# Designing a minibinder against a PadR-family protein

The starting design is an 86-residue helical minibinder that lays its third and fourth helices against a transcription regulator PadR N-terminal domain-containing protein from Micrococcales. All structures and binding effects described here are computed, and none is measured.

Target sequence: MPSIILGMHNTSAADDLRESWESVFRQGLLTFWTFVVLDEAAGDVGAIRARVEKVTDGAYRPSEQVLYRQLRRHTDVGLVERHQEQSPHGPARNIFSLSKLGRSVLESFAYRNIRAFSDPVVQAIIERGAK

Starting binder sequence: GRKLKRRLARAYIEEGRRLLGDRAPEAEAEFREAERVVDGIDEDDPEFDDIINNVAYWVYDRVIDKLGPEDEAEVEREFDAVFDAQ

On binder helix 3, Tyr57 rests against target Val45 and Tyr68 and hydrogen-bonds to target Glu64. Binder Tyr60 lies along target Arg69 and Arg72, while binder Asp61 and Asp65 form salt bridges with that same Arg72. Binder Val55 and Trp58 meet Pro91 in a target loop. From binder helix 4, Glu72 and Glu76 pair with target Arg73, and Asp80 with target Arg69.

Every swap is made in the binder, and each design is compared with the best design so far.

## Design 1

Q: What happens with Asp65Val and Asp80Asn?

A: Predicted binding is reduced, and the swaps are dropped. The aspartates had formed salt bridges with target Arg72 and Arg69, respectively. Losing both negative charges plausibly matters, but the new pose is too uncertain for its contacts to be read.

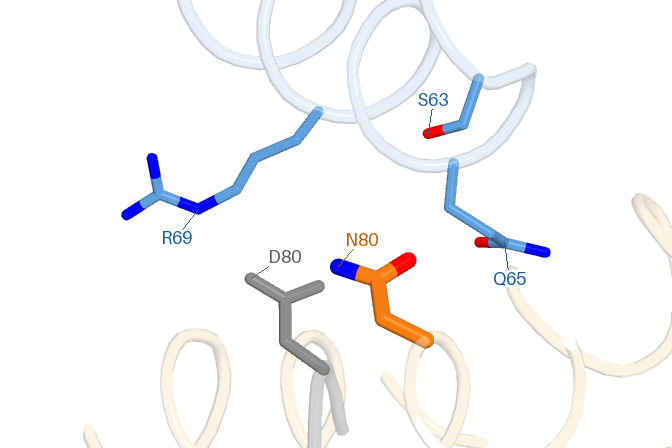
Asp80Asn near target Ser63, Gln65 and Arg69, with the old side chain gray, the new one orange and target residues blue. Here and below, any dashes link polar atoms that lie close in one sampled model; the text follows the consensus of the predictions, so the two can differ.

## Design 2

Q: How does Ile51Val fare alongside Asp80Asn?

A: Predicted binding is essentially unchanged, so the starting design stays. The smaller Val51 only grazes target His89, and Asn80 replaces the salt bridge to target Arg69 with a hydrogen bond. Since Asn80 is tolerated here, Asp65Val is the likelier cause of the loss in design 1.

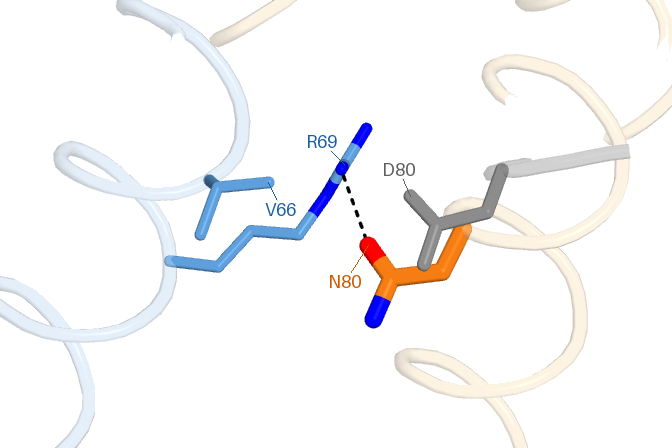
Asp80Asn beside target Val66 and Arg69.

## Design 3

Q: What do Asn53Gln and Glu76Gln do?

A: The modelled interface deteriorates, and neither swap is kept. Binder Asn53 had hydrogen-bonded to target Glu64, and binder Glu76 had paired with target Arg73. One swap lengthens a side chain and the other removes a charge, but no reliable pose emerges to show which matters.

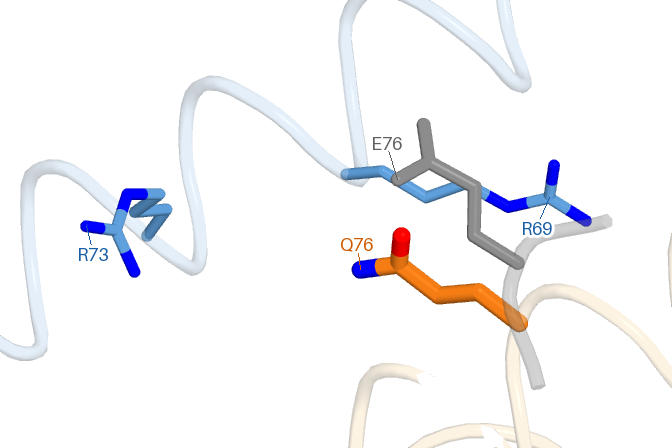
Glu76Gln with target Arg69 and Arg73.

## Design 4

Q: What follows from Glu76Asp and Phe79Leu on helix 4?

A: The modelled interface improves, making this the best design so far. Though shorter, binder Asp76 still lies against target Arg69 and pairs with target Arg73. Leu79 has no consistent target contact, where phenylalanine had brushed Arg69. Binder Tyr60 gains contact with target Tyr68, while binder Glu72 loses its salt bridge. These mixed changes do not clearly explain the gain.

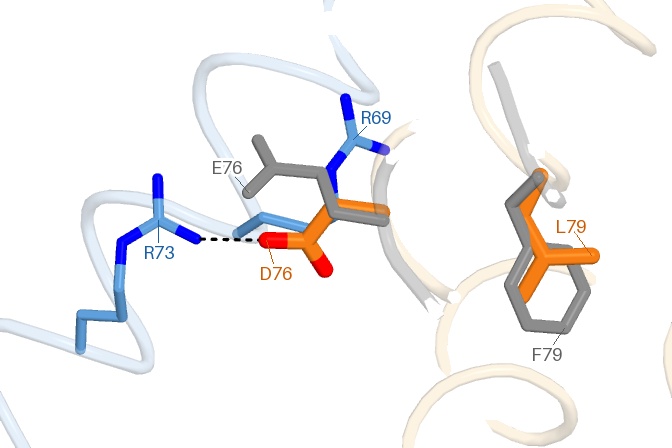
Glu76Asp and Phe79Leu near target Arg69 and Arg73.

## Design 5

Q: How does helix 3 respond to Ala56Met and Tyr57Phe?

A: Predicted binding is improved, and both swaps carry forward. Met56, like the alanine, only skims target Gln65. Without the hydroxyl, Phe57 loses the hydrogen bond to target Glu64, but its ring nestles against target Val45, Glu64 and Tyr68. That hydrogen bond appears dispensable, though neither swap can be credited alone.

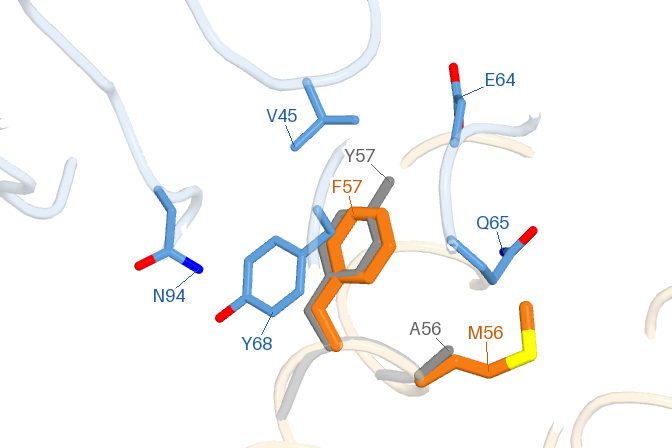
Tyr57Phe and Ala56Met among target Val45, Glu64, Gln65, Tyr68 and Asn94.

## Design 6

Q: What comes of Glu47Asp and Leu79Ser?

A: Predicted binding is sharply reduced, and the pair is discarded. Binder loop position 47 grazes target His89 with either acid. Position 79 trades a light touch on target Arg69 for one on target Val66. The pose shifts, and despite some new contacts, binder Asp65 loses its salt bridge to target Arg72. A small polar serine may give helix 4 too little support.

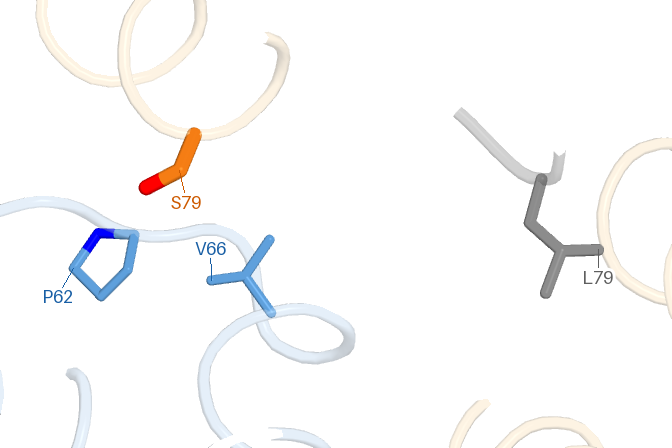
Leu79Ser near target Pro62 and Val66, with the old binder laid onto the new pose.

## Design 7

Q: What is the effect of Val55Gln and Asp80Glu?

A: The modelled interface holds about level, and the swaps are not adopted. Gln55 sits against target Pro91 as valine did, and the longer Glu80 keeps the salt bridge to target Arg69. Both positions seem to allow some variation in size.

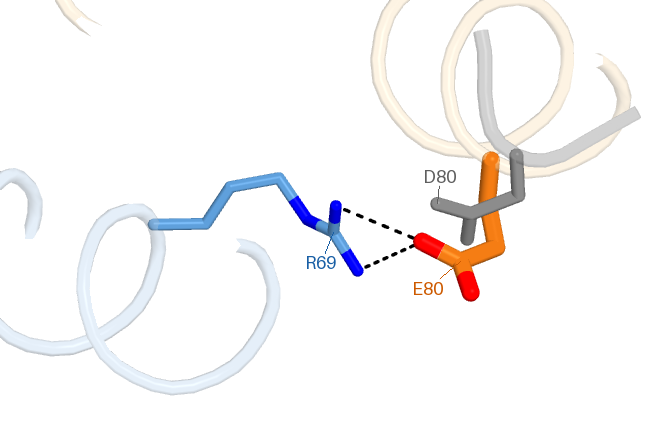
Asp80Glu facing target Arg69.

## Design 8

Q: Where do Glu72Ser and Phe83Asp lead?

A: The modelled interface improves, and both swaps join the best design so far. Binder position 72 remains only marginally in touch with target Arg73. Phe83 had leaned on target Gln65, whereas Asp83 forms a salt bridge with target Arg69. On binder helix 1, Tyr12 now meets Gln65 and hydrogen-bonds to Arg69, and Lys5 pairs with target Glu64. This added polar network may explain the gain.

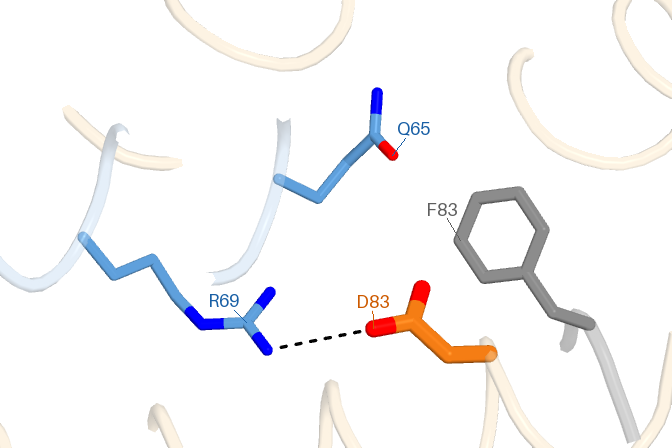
Phe83Asp beside target Gln65 and Arg69.

## Design 9

Q: What happens when Tyr12Leu is combined with Met56Asn?

A: Predicted binding is reduced, so design 8 stands. Leu12 cannot hydrogen-bond to target Arg69 as tyrosine did, and it loses contact with target Gln65. Asn56 still lies against Gln65, as methionine had come to do, but binder Asn53 loses its hydrogen bond there. Either swap could contribute.

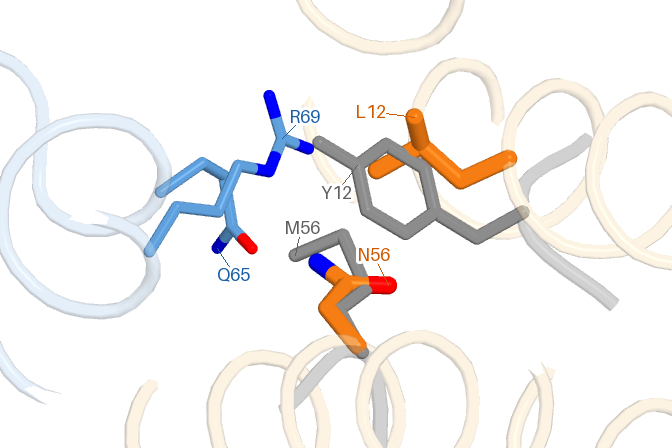
Tyr12Leu and Met56Asn near target Gln65 and Arg69.

## Design 10

Q: What do Asp49His and Leu79Phe bring?

A: Predicted binding is improved, and this becomes the best design so far. Asp49 had no lasting target contact, while His49 hydrogen-bonds to target Glu64 and removes a negative charge near that acid. The restored Phe79 lies against target Arg69, as leucine did by this stage. A flat ring can suit arginine, although design 4 improved while losing this ring, so any benefit may depend on its neighbours.

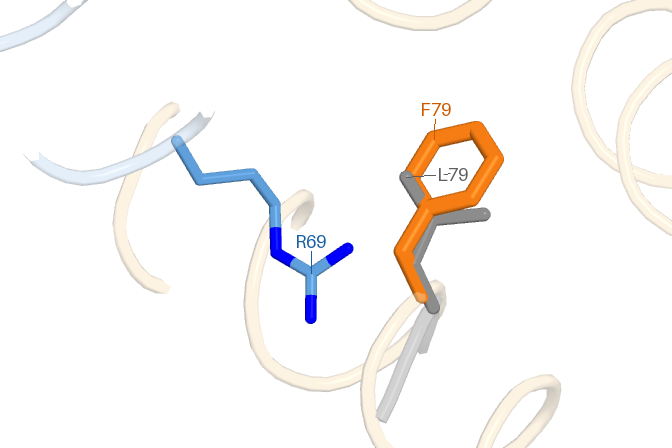
Leu79Phe next to target Arg69.

## Design 11

Q: How do Met56Leu and Phe57Ile perform?

A: The modelled interface deteriorates badly, and both are set aside. Leu56 preserves the contact with target Gln65. Ile57 reaches only target Tyr68, whereas phenylalanine also covered target Val45 and Glu64. A shorter, branched side chain probably fills this site poorly despite being hydrophobic.

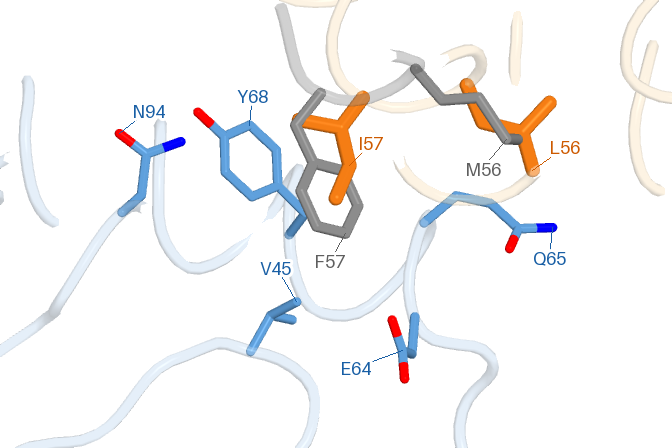
Phe57Ile and Met56Leu among target Val45, Glu64, Gln65, Tyr68 and Asn94.

## Design 12

Q: What results from Ile41Phe and Ile64Gln?

A: Predicted binding stays about the same, and design 10 is retained. In a binder loop, Phe41 reaches target His89, which isoleucine did not. Binder Gln64 lies along target Arg72 just as isoleucine did. Meanwhile, binder Met56 loses contact with target Gln65, and the added loop contact brings no net benefit.

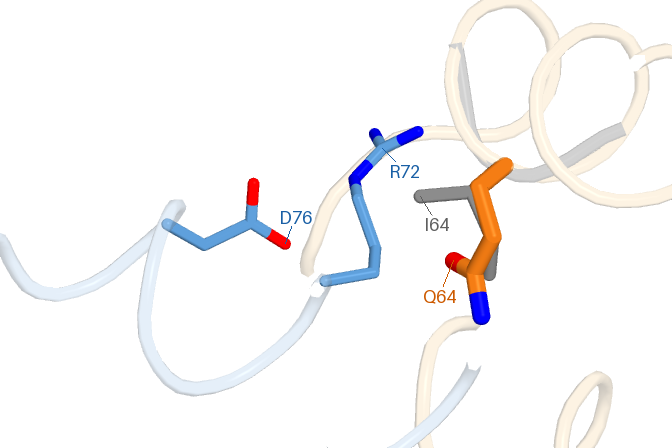
Ile64Gln beside target Arg72 and Asp76.

## Design 13

Q: What about Phe57His with Asp76Gln?

A: Predicted binding is reduced, and the swaps are left behind. His57 keeps the ring's contacts with target Val45, Glu64 and Tyr68, but is smaller and more polar. Binder Gln76 offers target Arg73 a hydrogen bond in place of a salt bridge and leaves target Arg69. Design 3 also lost ground with glutamine here, which hints that the charge matters, though each time another swap came with it.

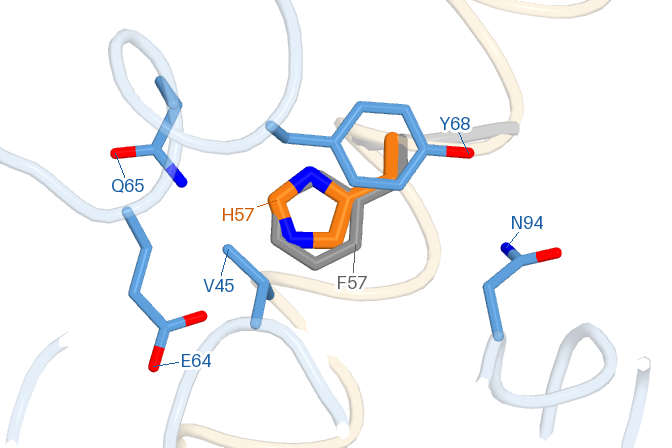
Phe57His among target Val45, Glu64, Gln65, Tyr68 and Asn94.

## Design 14

Q: How does the design fare with Asp65Asn and Asp83Gly?

A: The modelled interface deteriorates greatly, so neither swap stays. Binder Asn65 turns the salt bridge with target Arg72 into a hydrogen bond. Gly83 gives up the salt bridge to target Arg69 and may also loosen its helix. Binder Tyr60 and Phe79 lose contact with Arg72 and Arg69, respectively, suggesting that the acids help organize the surrounding packing.

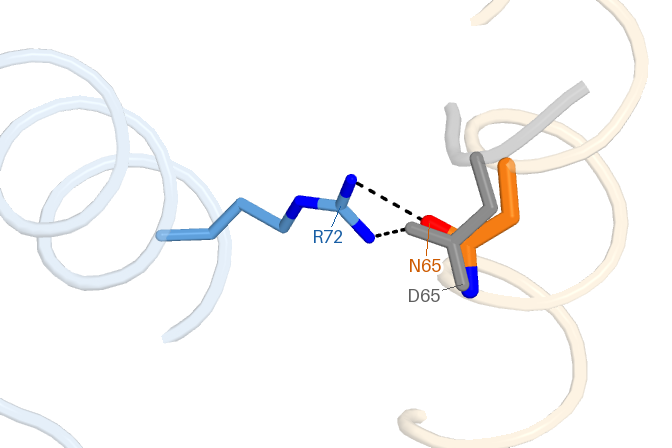
Asp65Asn facing target Arg72.

## Design 15

Q: What do His49Asp and Phe57Tyr, both returns to starting residues, do?

A: Predicted binding is roughly unchanged, and design 10 remains in place. Asp49 loses histidine's hydrogen bond to target Glu64. Tyr57 keeps the ring against target Val45 and Tyr68 but not Glu64, and binder Ser72 gains a hydrogen bond to target Arg73. Neither His49 nor Phe57 looks essential, so their partners, Phe79 and Met56, may have contributed more to the earlier gains.

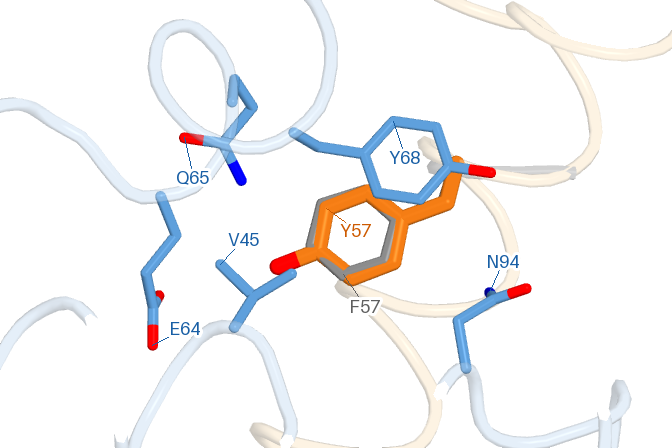
Phe57Tyr among target Val45, Glu64, Gln65, Tyr68 and Asn94.

## Design 16

Q: What follows from Tyr60Gln and Asp83Leu?

A: Predicted binding falls steeply, and the pair is rejected. Tyr60 had spanned target Tyr68, Arg69 and Arg72, while Gln60 instead hydrogen-bonds to target Gln65. Leu83 also meets Gln65, giving up the salt bridge to Arg69. Binder Asp61 and Asp65 both lose their pairing with Arg72, although binder Asp76 picks it up. The tyrosine ring may hold that arginine in position for the helix 3 acids.

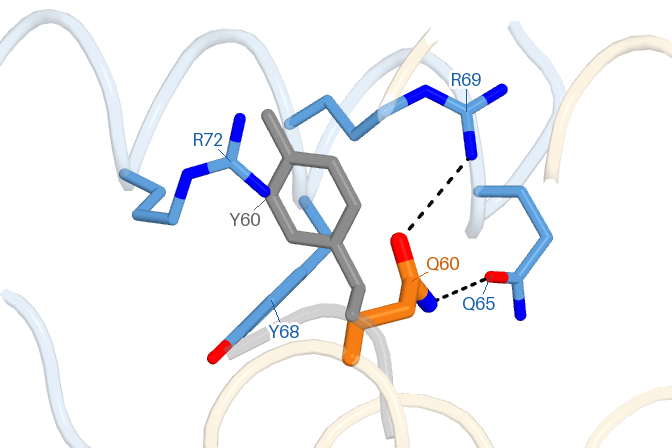
Tyr60Gln among target Gln65, Tyr68, Arg69 and Arg72.

## Design 17

Q: What is the effect of Asn54Thr and Phe79Gln?

A: The modelled interface deteriorates severely, and the swaps are not kept. Thr54 still touches target Pro91 and Gln79 still lies against target Arg69, so the contacts do not explain the loss. As with serine in design 6, a polar residue at binder position 79 accompanies a large drop, though neither design isolates it.

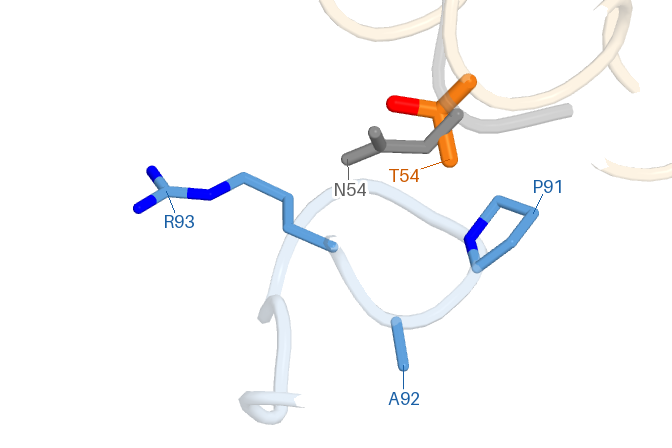
Asn54Thr near target Pro91, Ala92 and Arg93.

## The overall best design

Design 10 is the best overall, with a confidently modelled interface and predicted binding far better than at the start. It carries Asp49His, Ala56Met, Tyr57Phe, Glu72Ser, Glu76Asp and Phe83Asp, with position 79 back at its original phenylalanine.

Final binder sequence: GRKLKRRLARAYIEEGRRLLGDRAPEAEAEFREAERVVDGIDEDDPEFHDIINNVMFWVYDRVIDKLGPEDSAEVDREFDAVDDAQ

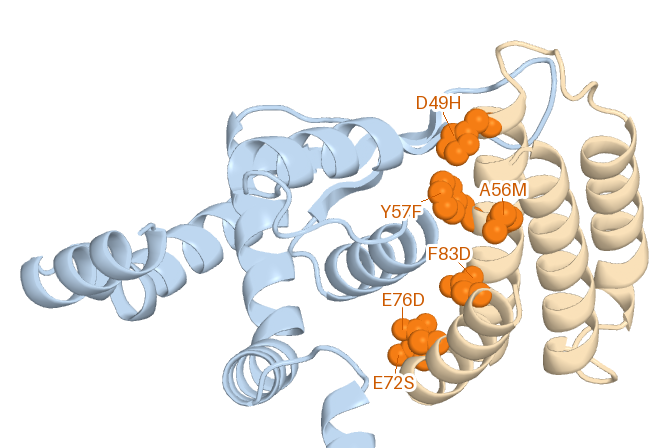
The whole final complex, with the target pale blue, the binder pale orange and side chains that differ from the start shown as orange spheres.

## What this target wants from a binder

The predictions favor acids facing the target's arginines. Binder Asp61 and Asp65 engage target Arg72, with Asp61 also reaching target Arg82. Binder Asp76 pairs with target Arg73, and binder Asp80 and Asp83 with target Arg69. Position 80 appears the most forgiving of those varied, accepting glutamate or asparagine.

They also favor large aromatic rings on binder helix 3: phenylalanine or tyrosine at 57 against target Val45 and Tyr68, and tyrosine at 60 across target Tyr68, Arg69 and Arg72. Binder Tyr12 and a bulky hydrophobic residue at 79 complete the surroundings of Arg69. Binder Asn53 and Met56 meet target Gln65, while binder Asn54, Val55 and Trp58 cover target Pro91.

Because the swaps came in pairs, the cautions are inferences. The predictions argue against removing the acids at binder positions 65, 76 and 83, putting smaller side chains at 12, 57 or 60, and placing a polar residue at 79.